Target, primosomal replication protein N from Burkholderiaceae: MSNRLQLVASVIERDPVRYTPAGVPIVNCVLRHESEVVEAGVSRRVELTIPALAAGDISSKVAACGLGVHAHFDGFLARRHRNAKTLVFHITALQDIEKD

Starting nanobody (VHH): QVQLVETGGGLVQPGGSLRLSCTASGYNFIFYAMNWVRQAPGKGLEWLSGIDSEGGDTYYVDSVKGRFTISRDNAKNTLYLQMNSLQPDDTAVYFCARNFLLSDSPDDILYWGQGTQVTVSS

A model of the two together, with the target as the first chain:
């Protein structure tokens, strides 16, 4: 079963890096996304924010992003913890895009 | 810069009430869990209460349950602690505190205010 999402977004909030007991770096952030989509033949504006994190090597790329700068994010969704209703975007890759 | 500024402390008689406020600036308040922590004279820090970023889940140490109520107004970037039935051993400096993103654990507090003094005496 696939759990893979792609999102063009910007980092609008970012914490300092922190480390797991095993020494894995983690950067927590918030992504903002805006787009227009067609759903059931109707155009609609989509605006969302989603909490995100990057663990391991990708964390340094997320830490280096300019705030408000758009990028392509790859990742997967998981709950914040087993009983949470909040979903978190786990960032596994990102690529810079040129801003219009 | 993250700034947390507590107000509302003061002198109150036993059985009295106070409402503490904490005004947050320098970050997006709506994304973070917040806490109240106190330090009584000659004692260590004691976590009292926490509230998630949207205000849906609240947490209390047993000694203040039923007497203290944590709340937040995300439109005003303000955290509150309503304290009722105050007793002399509630005398302390009370601090507003902010977690790392994505955590509501009292072990994950990152930023602190300067505190406001609460004194309960007859």

The site spanned several strands of the target and their adjoining loops. It combined a hydrophobic patch, including Val30, Pro51, Leu53 and Val88, with the acids Glu13 and Asp15 and the bases Arg18 and Arg80. The starting nanobody met it through CDR1 and CDR3. Residues are numbered sequentially along each chain, not by an antibody scheme, and all changes were made in the binder. All structures and binding effects described here were computed rather than measured.

## Variant 1

Asn28→Arg with Phe100→Gln left predicted affinity greatly diminished versus the starting design. Binder Asn28 had hydrogen-bonded to target Glu13, and binder Phe100 had lain against target Asp15 and Arg18. Arginine could in principle pair with the glutamate, but the variant could not be placed reliably on the target. Losing the aromatic face beside Arg18 may have mattered, although the two changes were not separated.

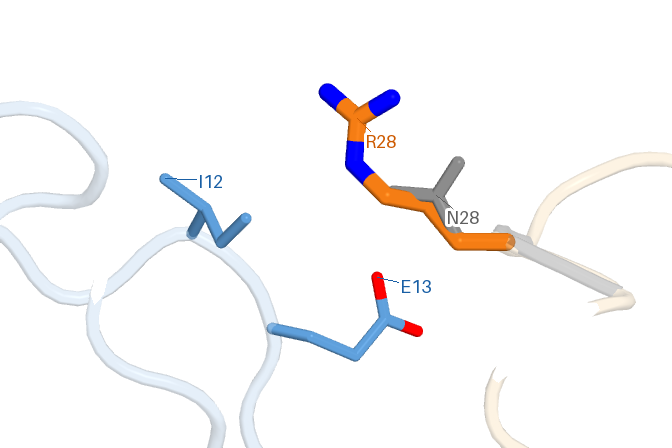
Asn28→Arg laid onto the earlier pose near target Ile12 and Glu13, with the old side chain gray, the new one orange and target residues blue. Dashes in these pictures mark polar contacts in a single prediction; the description keeps to bonds found in a majority of the models.

## Variant 2

The Asn28→Ile, Leu102→Lys variant, modelled against the target, showed a large loss in affinity from the start. Binder Leu102 had nestled among target Asn28, Pro51, Leu53 and Val88, a mostly nonpolar setting that would probably accommodate a charge poorly. Isoleucine at binder position 28 also removed the amide that bonded to target Glu13. No dependable complex emerged to show which mattered more.

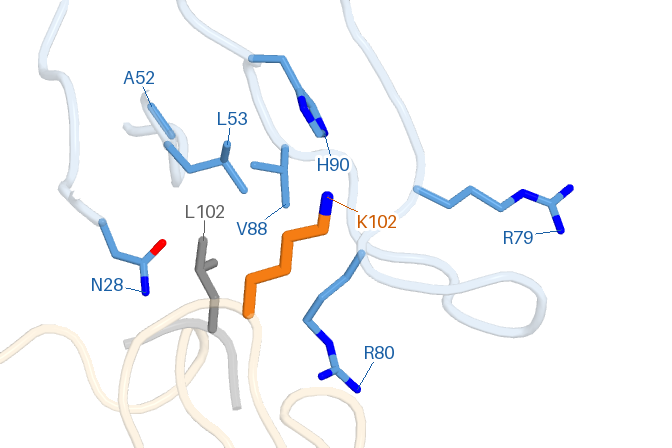
Leu102→Lys among target residues including Asn28, Leu53, Arg80 and Val88.

## Variant 3

Predicted binding by the Tyr32→Pro, Leu110→Ile variant trailed that of the starting design by a wide margin. Binder Tyr32 had hydrogen-bonded to target Glu13 and Asp15, while binder Leu110 had rested on target Pro16. Proline has no hydroxyl and restricts the backbone, so it may have both removed those bonds and distorted CDR1. The variant's position was too uncertain to confirm this.

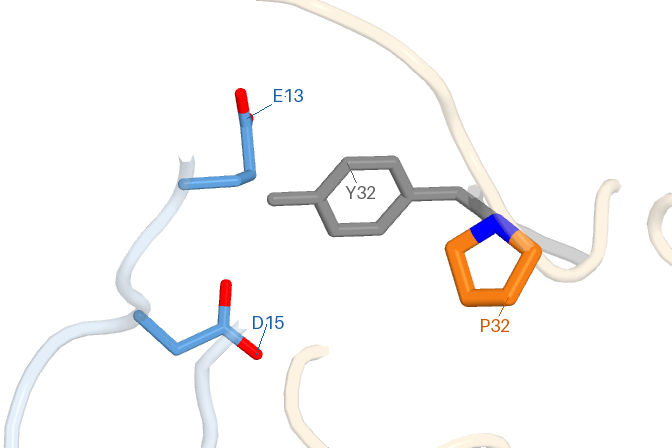
Tyr32→Pro laid onto the earlier pose, with target Glu13 and Asp15.

## Variant 4

With Leu101→His and Leu102→Trp, computed affinity fell far below that of the start. The two leucines had covered the middle of the site: Leu101 contacted target Asp15, Asn28, Cys29 and Val30, and its backbone hydrogen-bonded to the first two. No convincing binding mode remained. A polar ring and a much bulkier one plausibly fitted badly where two aliphatic side chains had lain.

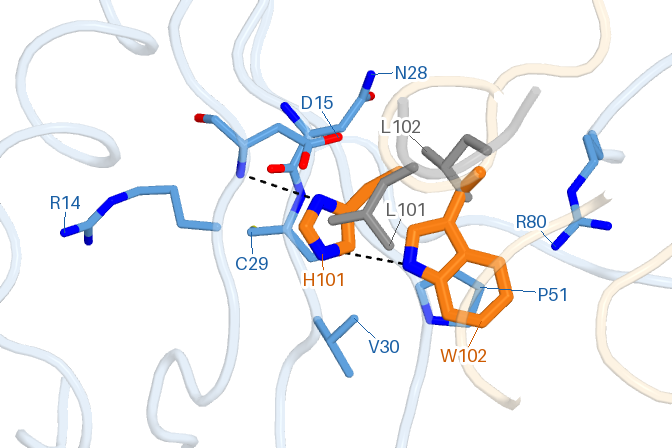
Leu101→His and Leu102→Trp, with target residues including Asp15, Asn28, Val30 and Pro51.

## Variant 5

Variant Tyr27→Arg, Leu110→Ile gave a large predicted loss in affinity relative to the start. Binder Tyr27 had only grazed target Glu13, and binder Leu110 had contacted target Pro16. These modest contacts do not explain why the variant lacked a reliable pose. The ring at position 27 may instead have supported the shape of CDR1.

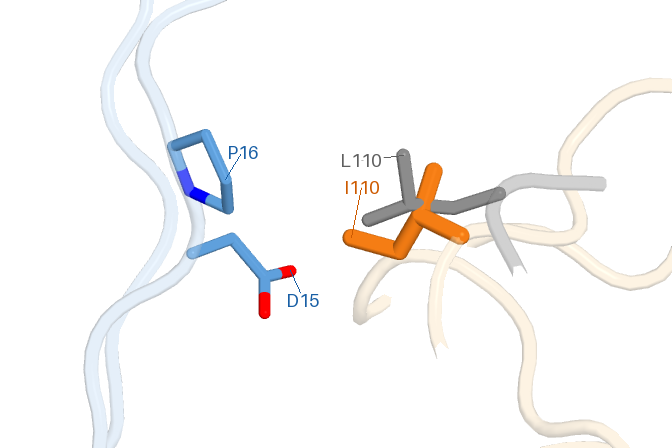
Leu110→Ile beside target Asp15 and Pro16.

## Variant 6

Modelled binding by the Asn28→Val, Leu110→Ala variant surpassed that of the starting design. Binder Val28 packed against target Glu13 and hydrogen-bonded to it through the backbone, so a link survived without the amide. Binder Ala110 no longer held target Pro16.

Nearby, binder Phe31 shifted from target Ile12 and Glu13 onto Thr49, Ile50 and Pro51, and binder Tyr32 stopped packing against Glu13. A less charged seat for the phenyl ring may explain the gain, though neither change can be credited alone. Both were carried forward.

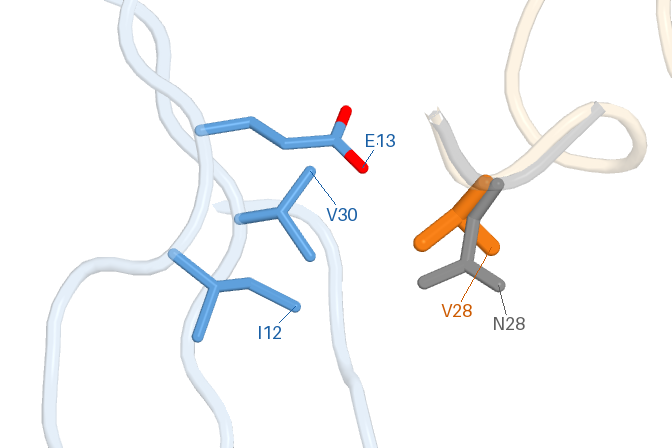
Asn28→Val near target Ile12, Glu13 and Val30, with the old binder laid onto the new pose.

## Variant 7

Arg98→Lys with Asp104→Gln sharply diminished expected affinity versus the best design so far. In that design, binder Asp104 formed a salt bridge with target Arg80, whereas binder Arg98 only brushed target Asp15. Neutral glutamine cannot form the bridge, and lysine offers fewer hydrogen-bond donors than arginine. Either could have contributed, and the modelled complex was too uncertain to decide.

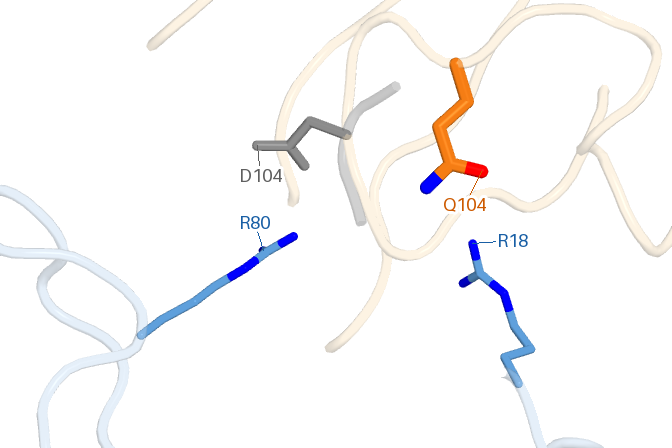
Asp104→Gln laid onto the earlier pose, with target Arg18 and Arg80.

## Variant 8

The single change Leu101→Val produced a large computed loss in affinity against the best design so far. The leucine had packed against target Asn28, Cys29, Val30 and Pro51 while its backbone bonded to Asp15 and Asn28. With valine, no trustworthy pose was found. Hydrophobicity alone was apparently insufficient: a shorter, β-branched side chain may fail to span this surface or may disturb the backbone bonds.

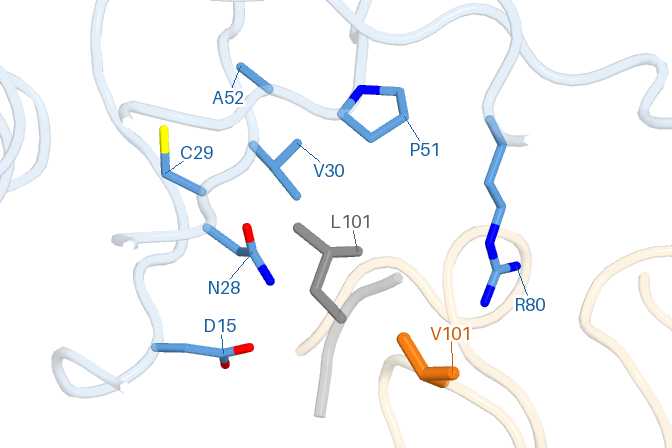
Leu101→Val laid onto the earlier pose, with target residues including Asp15, Asn28, Cys29, Val30 and Pro51.

## Variant 9

Binding by the Tyr27→Phe, Ser103→Phe variant was predicted to surpass that of the best design so far. Binder Ser103 had scarcely reached target Arg18 and Arg80, but Phe103 packed against Arg18, whose flat guanidinium group and aliphatic stem suit an aromatic neighbour. Binder position 27 kept its ring and its marginal contact with target Glu13, and binder Val28 gained contact with target Thr49. The packing on Arg18 is a plausible cause, but it was not isolated. Both changes were kept.

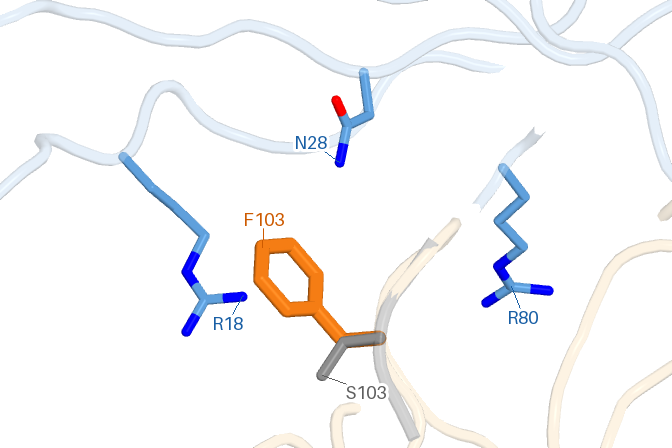
Ser103→Phe with target Arg18, Asn28 and Arg80.

## Variant 10

After Val28→Lys and Phe31→Asn, predicted affinity was much lower than in the best design so far. Binder Phe31 had covered target Val30, Thr49, Ile50 and Pro51, with binder Val28 also touching Thr49. The variant had no well-defined placement. Making both side chains polar probably stripped CDR1 of its hydrophobic footing on these strands.

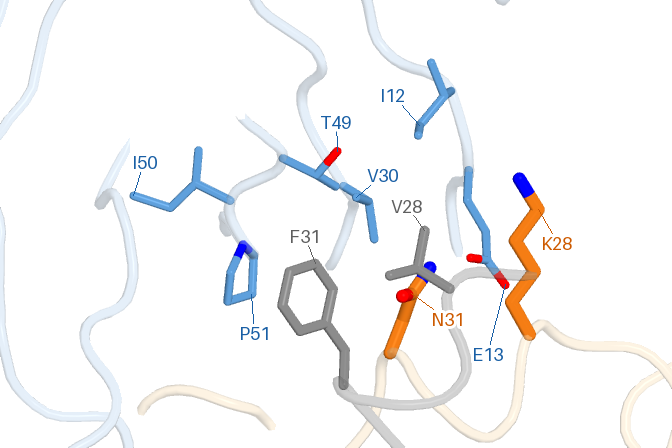
Phe31→Asn and Val28→Lys, with target Ile12, Glu13, Val30, Thr49, Ile50 and Pro51.

## Variant 11

Variant Tyr32→Ser, modelled against the target, showed a large loss in affinity from the best design so far. The tyrosine had hydrogen-bonded to target Glu13, whereas serine made no lasting contact. Binder Arg98 moved its salt bridge from target Asp15 to Glu13, binder Leu101 gained packing on Asp15, and binder Val28 left target Thr49. A hydroxyl seemingly needed the ring's reach, and the rearranged contacts did not compensate.

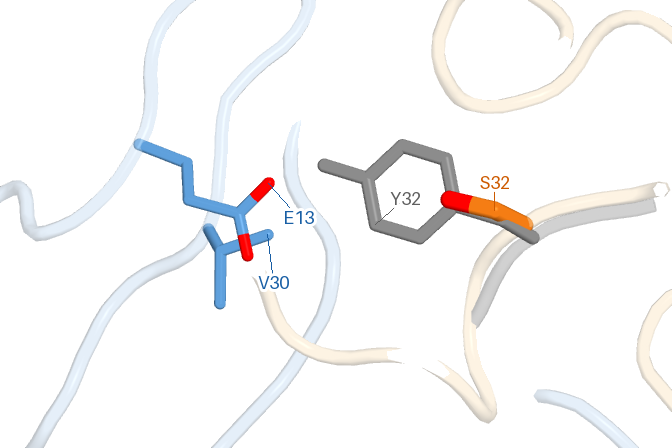
Tyr32→Ser with target Glu13 and Val30.

## Variant 12

Ile30→Glu gave computed binding that surpassed that of the best design so far. Neither residue made a persistent contact with the target, so the contacts do not explain the gain. Exchanging a hydrophobic side chain for a charged one may suit a position facing solvent. The change was carried forward.

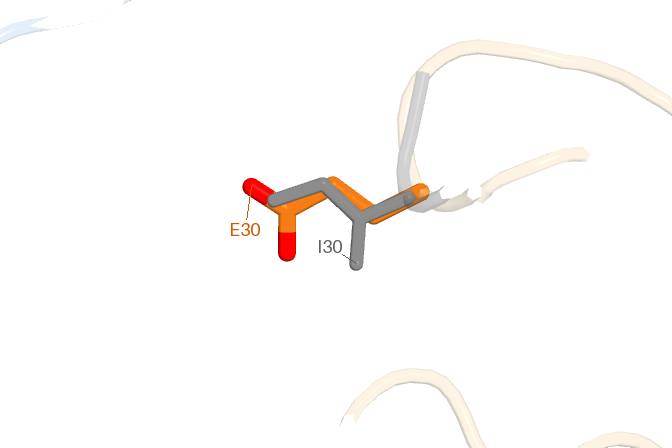
Ile30→Glu, with no target residue close enough to be drawn.

## Variant 13

Tyr32→Lys with Phe103→Gln diminished predicted affinity versus the best design so far. Binder Lys32 replaced the hydrogen bond to target Glu13 with a salt bridge, and binder Gln103 still lay against target Arg18. Elsewhere, however, binder Ser53 lost its hydrogen bond to target Arg80 and binder Phe100 lost its packing on Arg18. Each new side chain kept its partner, which suggests that one or both rings had also helped to position other contacts.

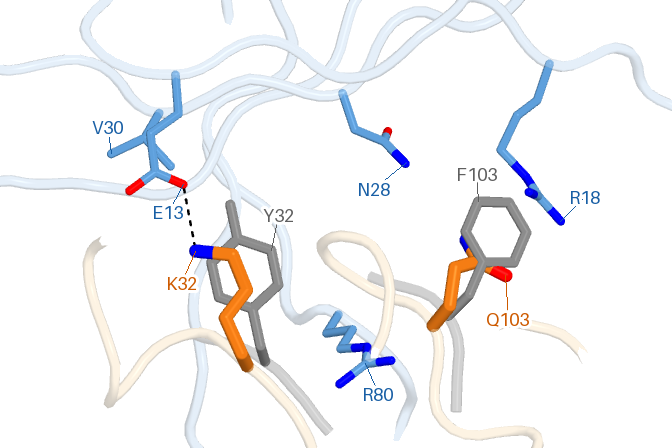
Phe103→Gln and Tyr32→Lys, with target Glu13, Arg18, Asn28, Val30 and Arg80.

## Variant 14

For Tyr32→His with Leu102→Thr, the prediction was a steep loss in affinity relative to the best design so far. Binder Leu102 had contacted target Asn28, Leu53, Arg80 and Val88, with a backbone hydrogen bond to Arg80. Threonine is probably too small and polar for that space, and histidine may not reach target Glu13 as tyrosine did. No credible pose was available to test either idea.

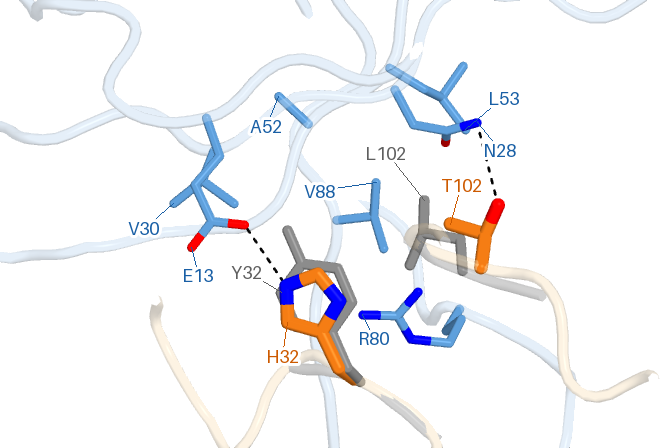
Leu102→Thr and Tyr32→His, with target residues including Glu13, Leu53, Arg80 and Val88.

## Variant 15

Expected binding by the Asp104→Phe variant trailed that of the best design so far. The aspartate's salt bridge to target Arg80 disappeared, and the phenylalanine found no stable partner. Binder Asp52 took up a bridge to Arg80, but the backbone bond from binder Leu102 to that arginine was lost. An acid at position 104 may hold Arg80 where the CDR3 backbone can also engage it.

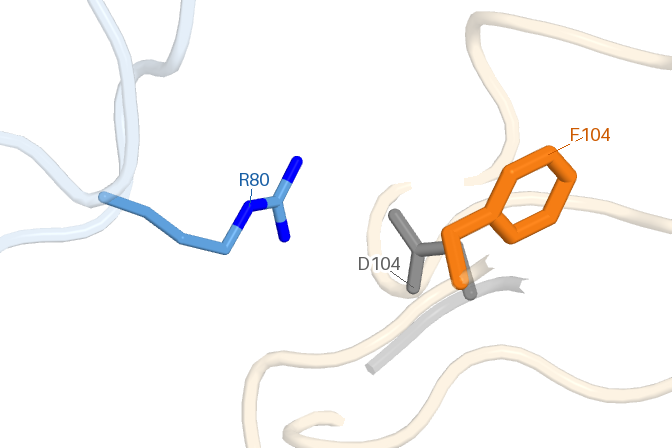
Asp104→Phe beside target Arg80.

## Variant 16

Phe27→Arg left modelled affinity greatly diminished versus the best design so far. Whereas phenylalanine had hardly met target Glu13, arginine packed against target Ile12 and made a backbone hydrogen bond to Glu13. Binder Val28 gained packing on target Glu13 and Val30, as did binder Leu102 on target Pro51.

Against these gains, Val28 lost its own backbone bond to Glu13, and binder Arg98 lost its salt bridge to target Asp15. Together with variant 5, this suggests that a ring at position 27 organised the surrounding residues, a role that extra contacts could not replace.

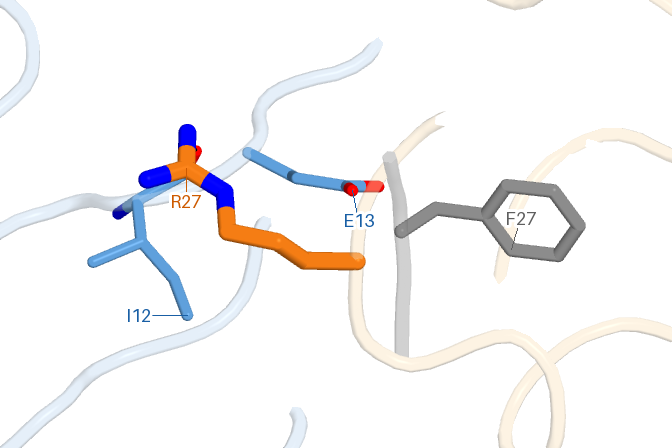
Phe27→Arg with target Ile12 and Glu13.

## Variant 17

Variant Phe31→Thr, Arg98→Asp showed a large computed loss in affinity from the best design so far. Threonine could cover little of the target surface that the phenyl ring had occupied at Val30, Thr49, Ile50 and Pro51. Aspartate replaced the salt-bridge partner of target Asp15 with a like charge. Both effects were plausibly harmful, but the complex could not be modelled with confidence.

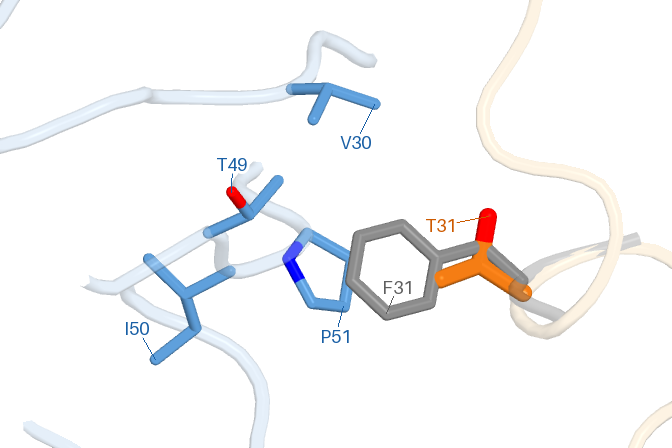
Phe31→Thr laid onto the earlier pose, with target Val30, Thr49, Ile50 and Pro51.

## Variant 18

Predicted binding by the Phe31→Leu variant fell behind that of the best design so far. Leucine retained target Val30 and Pro51 but gave up Thr49 and Ile50. Binder Leu102 gained contact with Pro51, while CDR2 lost two hydrogen bonds, from Ser53 to target Arg80 and from Glu54 to the backbone of target Lys85. The full breadth of the ring appeared to matter, perhaps also for seating CDR2.

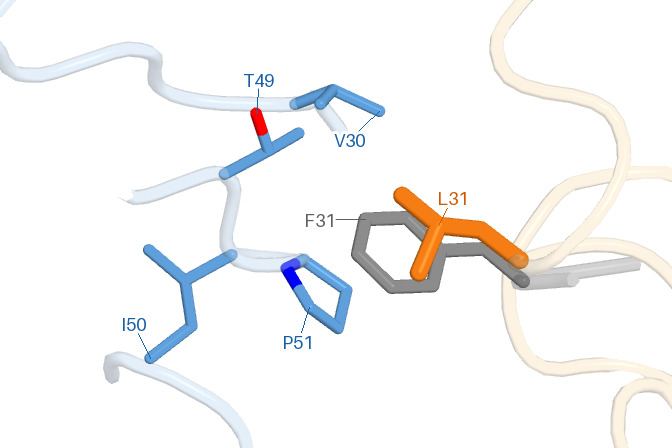
Phe31→Leu with target Val30, Thr49, Ile50 and Pro51.

## The resulting design and the target's preferences

The best design overall was variant 12, which carried Tyr27→Phe, Asn28→Val, Ile30→Glu, Ser103→Phe and Leu110→Ala. Its predicted binding was far better than that of the start, and its interface was modelled with confidence.

Final sequence: QVQLVETGGGLVQPGGSLRLSCTASGFVFEFYAMNWVRQAPGKGLEWLSGIDSEGGDTYYVDSVKGRFTISRDNAKNTLYLQMNSLQPDDTAVYFCARNFLLFDSPDDIAYWGQGTQVTVSS

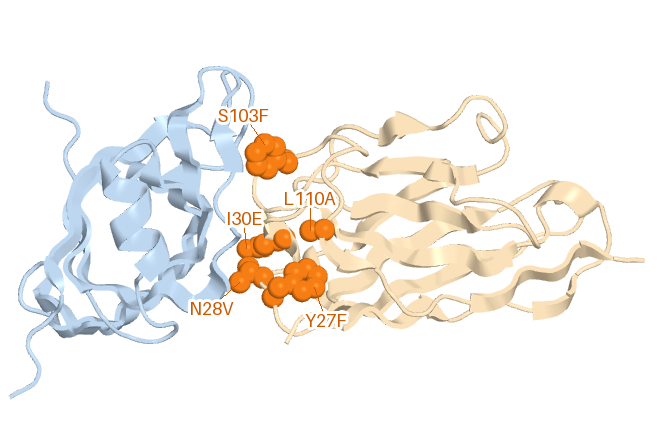
The whole final complex, with the target pale blue, the binder pale orange and the side chains that differ from the start as orange spheres.

The predictions favor a hydrophobic centre built from binder Phe31, Leu101 and Leu102, lying across the target strands that bear Asn28, Val30, Pro51, Leu53 and Val88. Shape appears to matter, since even Phe31→Leu and Leu101→Val lowered predicted affinity. Support for leucine at 102, and for phenylalanines at 100 and 103 against target Arg18, came only from paired changes.

Around that centre, the models favor matched polar partners. Binder Tyr32 and the Val28 backbone serve target Glu13, binder Arg98 pairs with target Asp15, and binder Asp104 and Asp108 pair with target Arg80 and Arg18, respectively. In CDR2, Ser53 bonds to target Arg80 and Glu54 to target Lys85 and Thr86, although these two positions, like Asp108, were never varied. At the margins, the predictions favor a ring at binder position 27 and glutamate at 30, and they accept alanine at 110.

They argue against shrinking the central side chains or making them polar, shortening Tyr32, removing the acid at 104 or placing arginine at 27. A new salt bridge or added packing should be weighed against the contacts lost elsewhere, because several variants gained one and were still predicted to bind less well.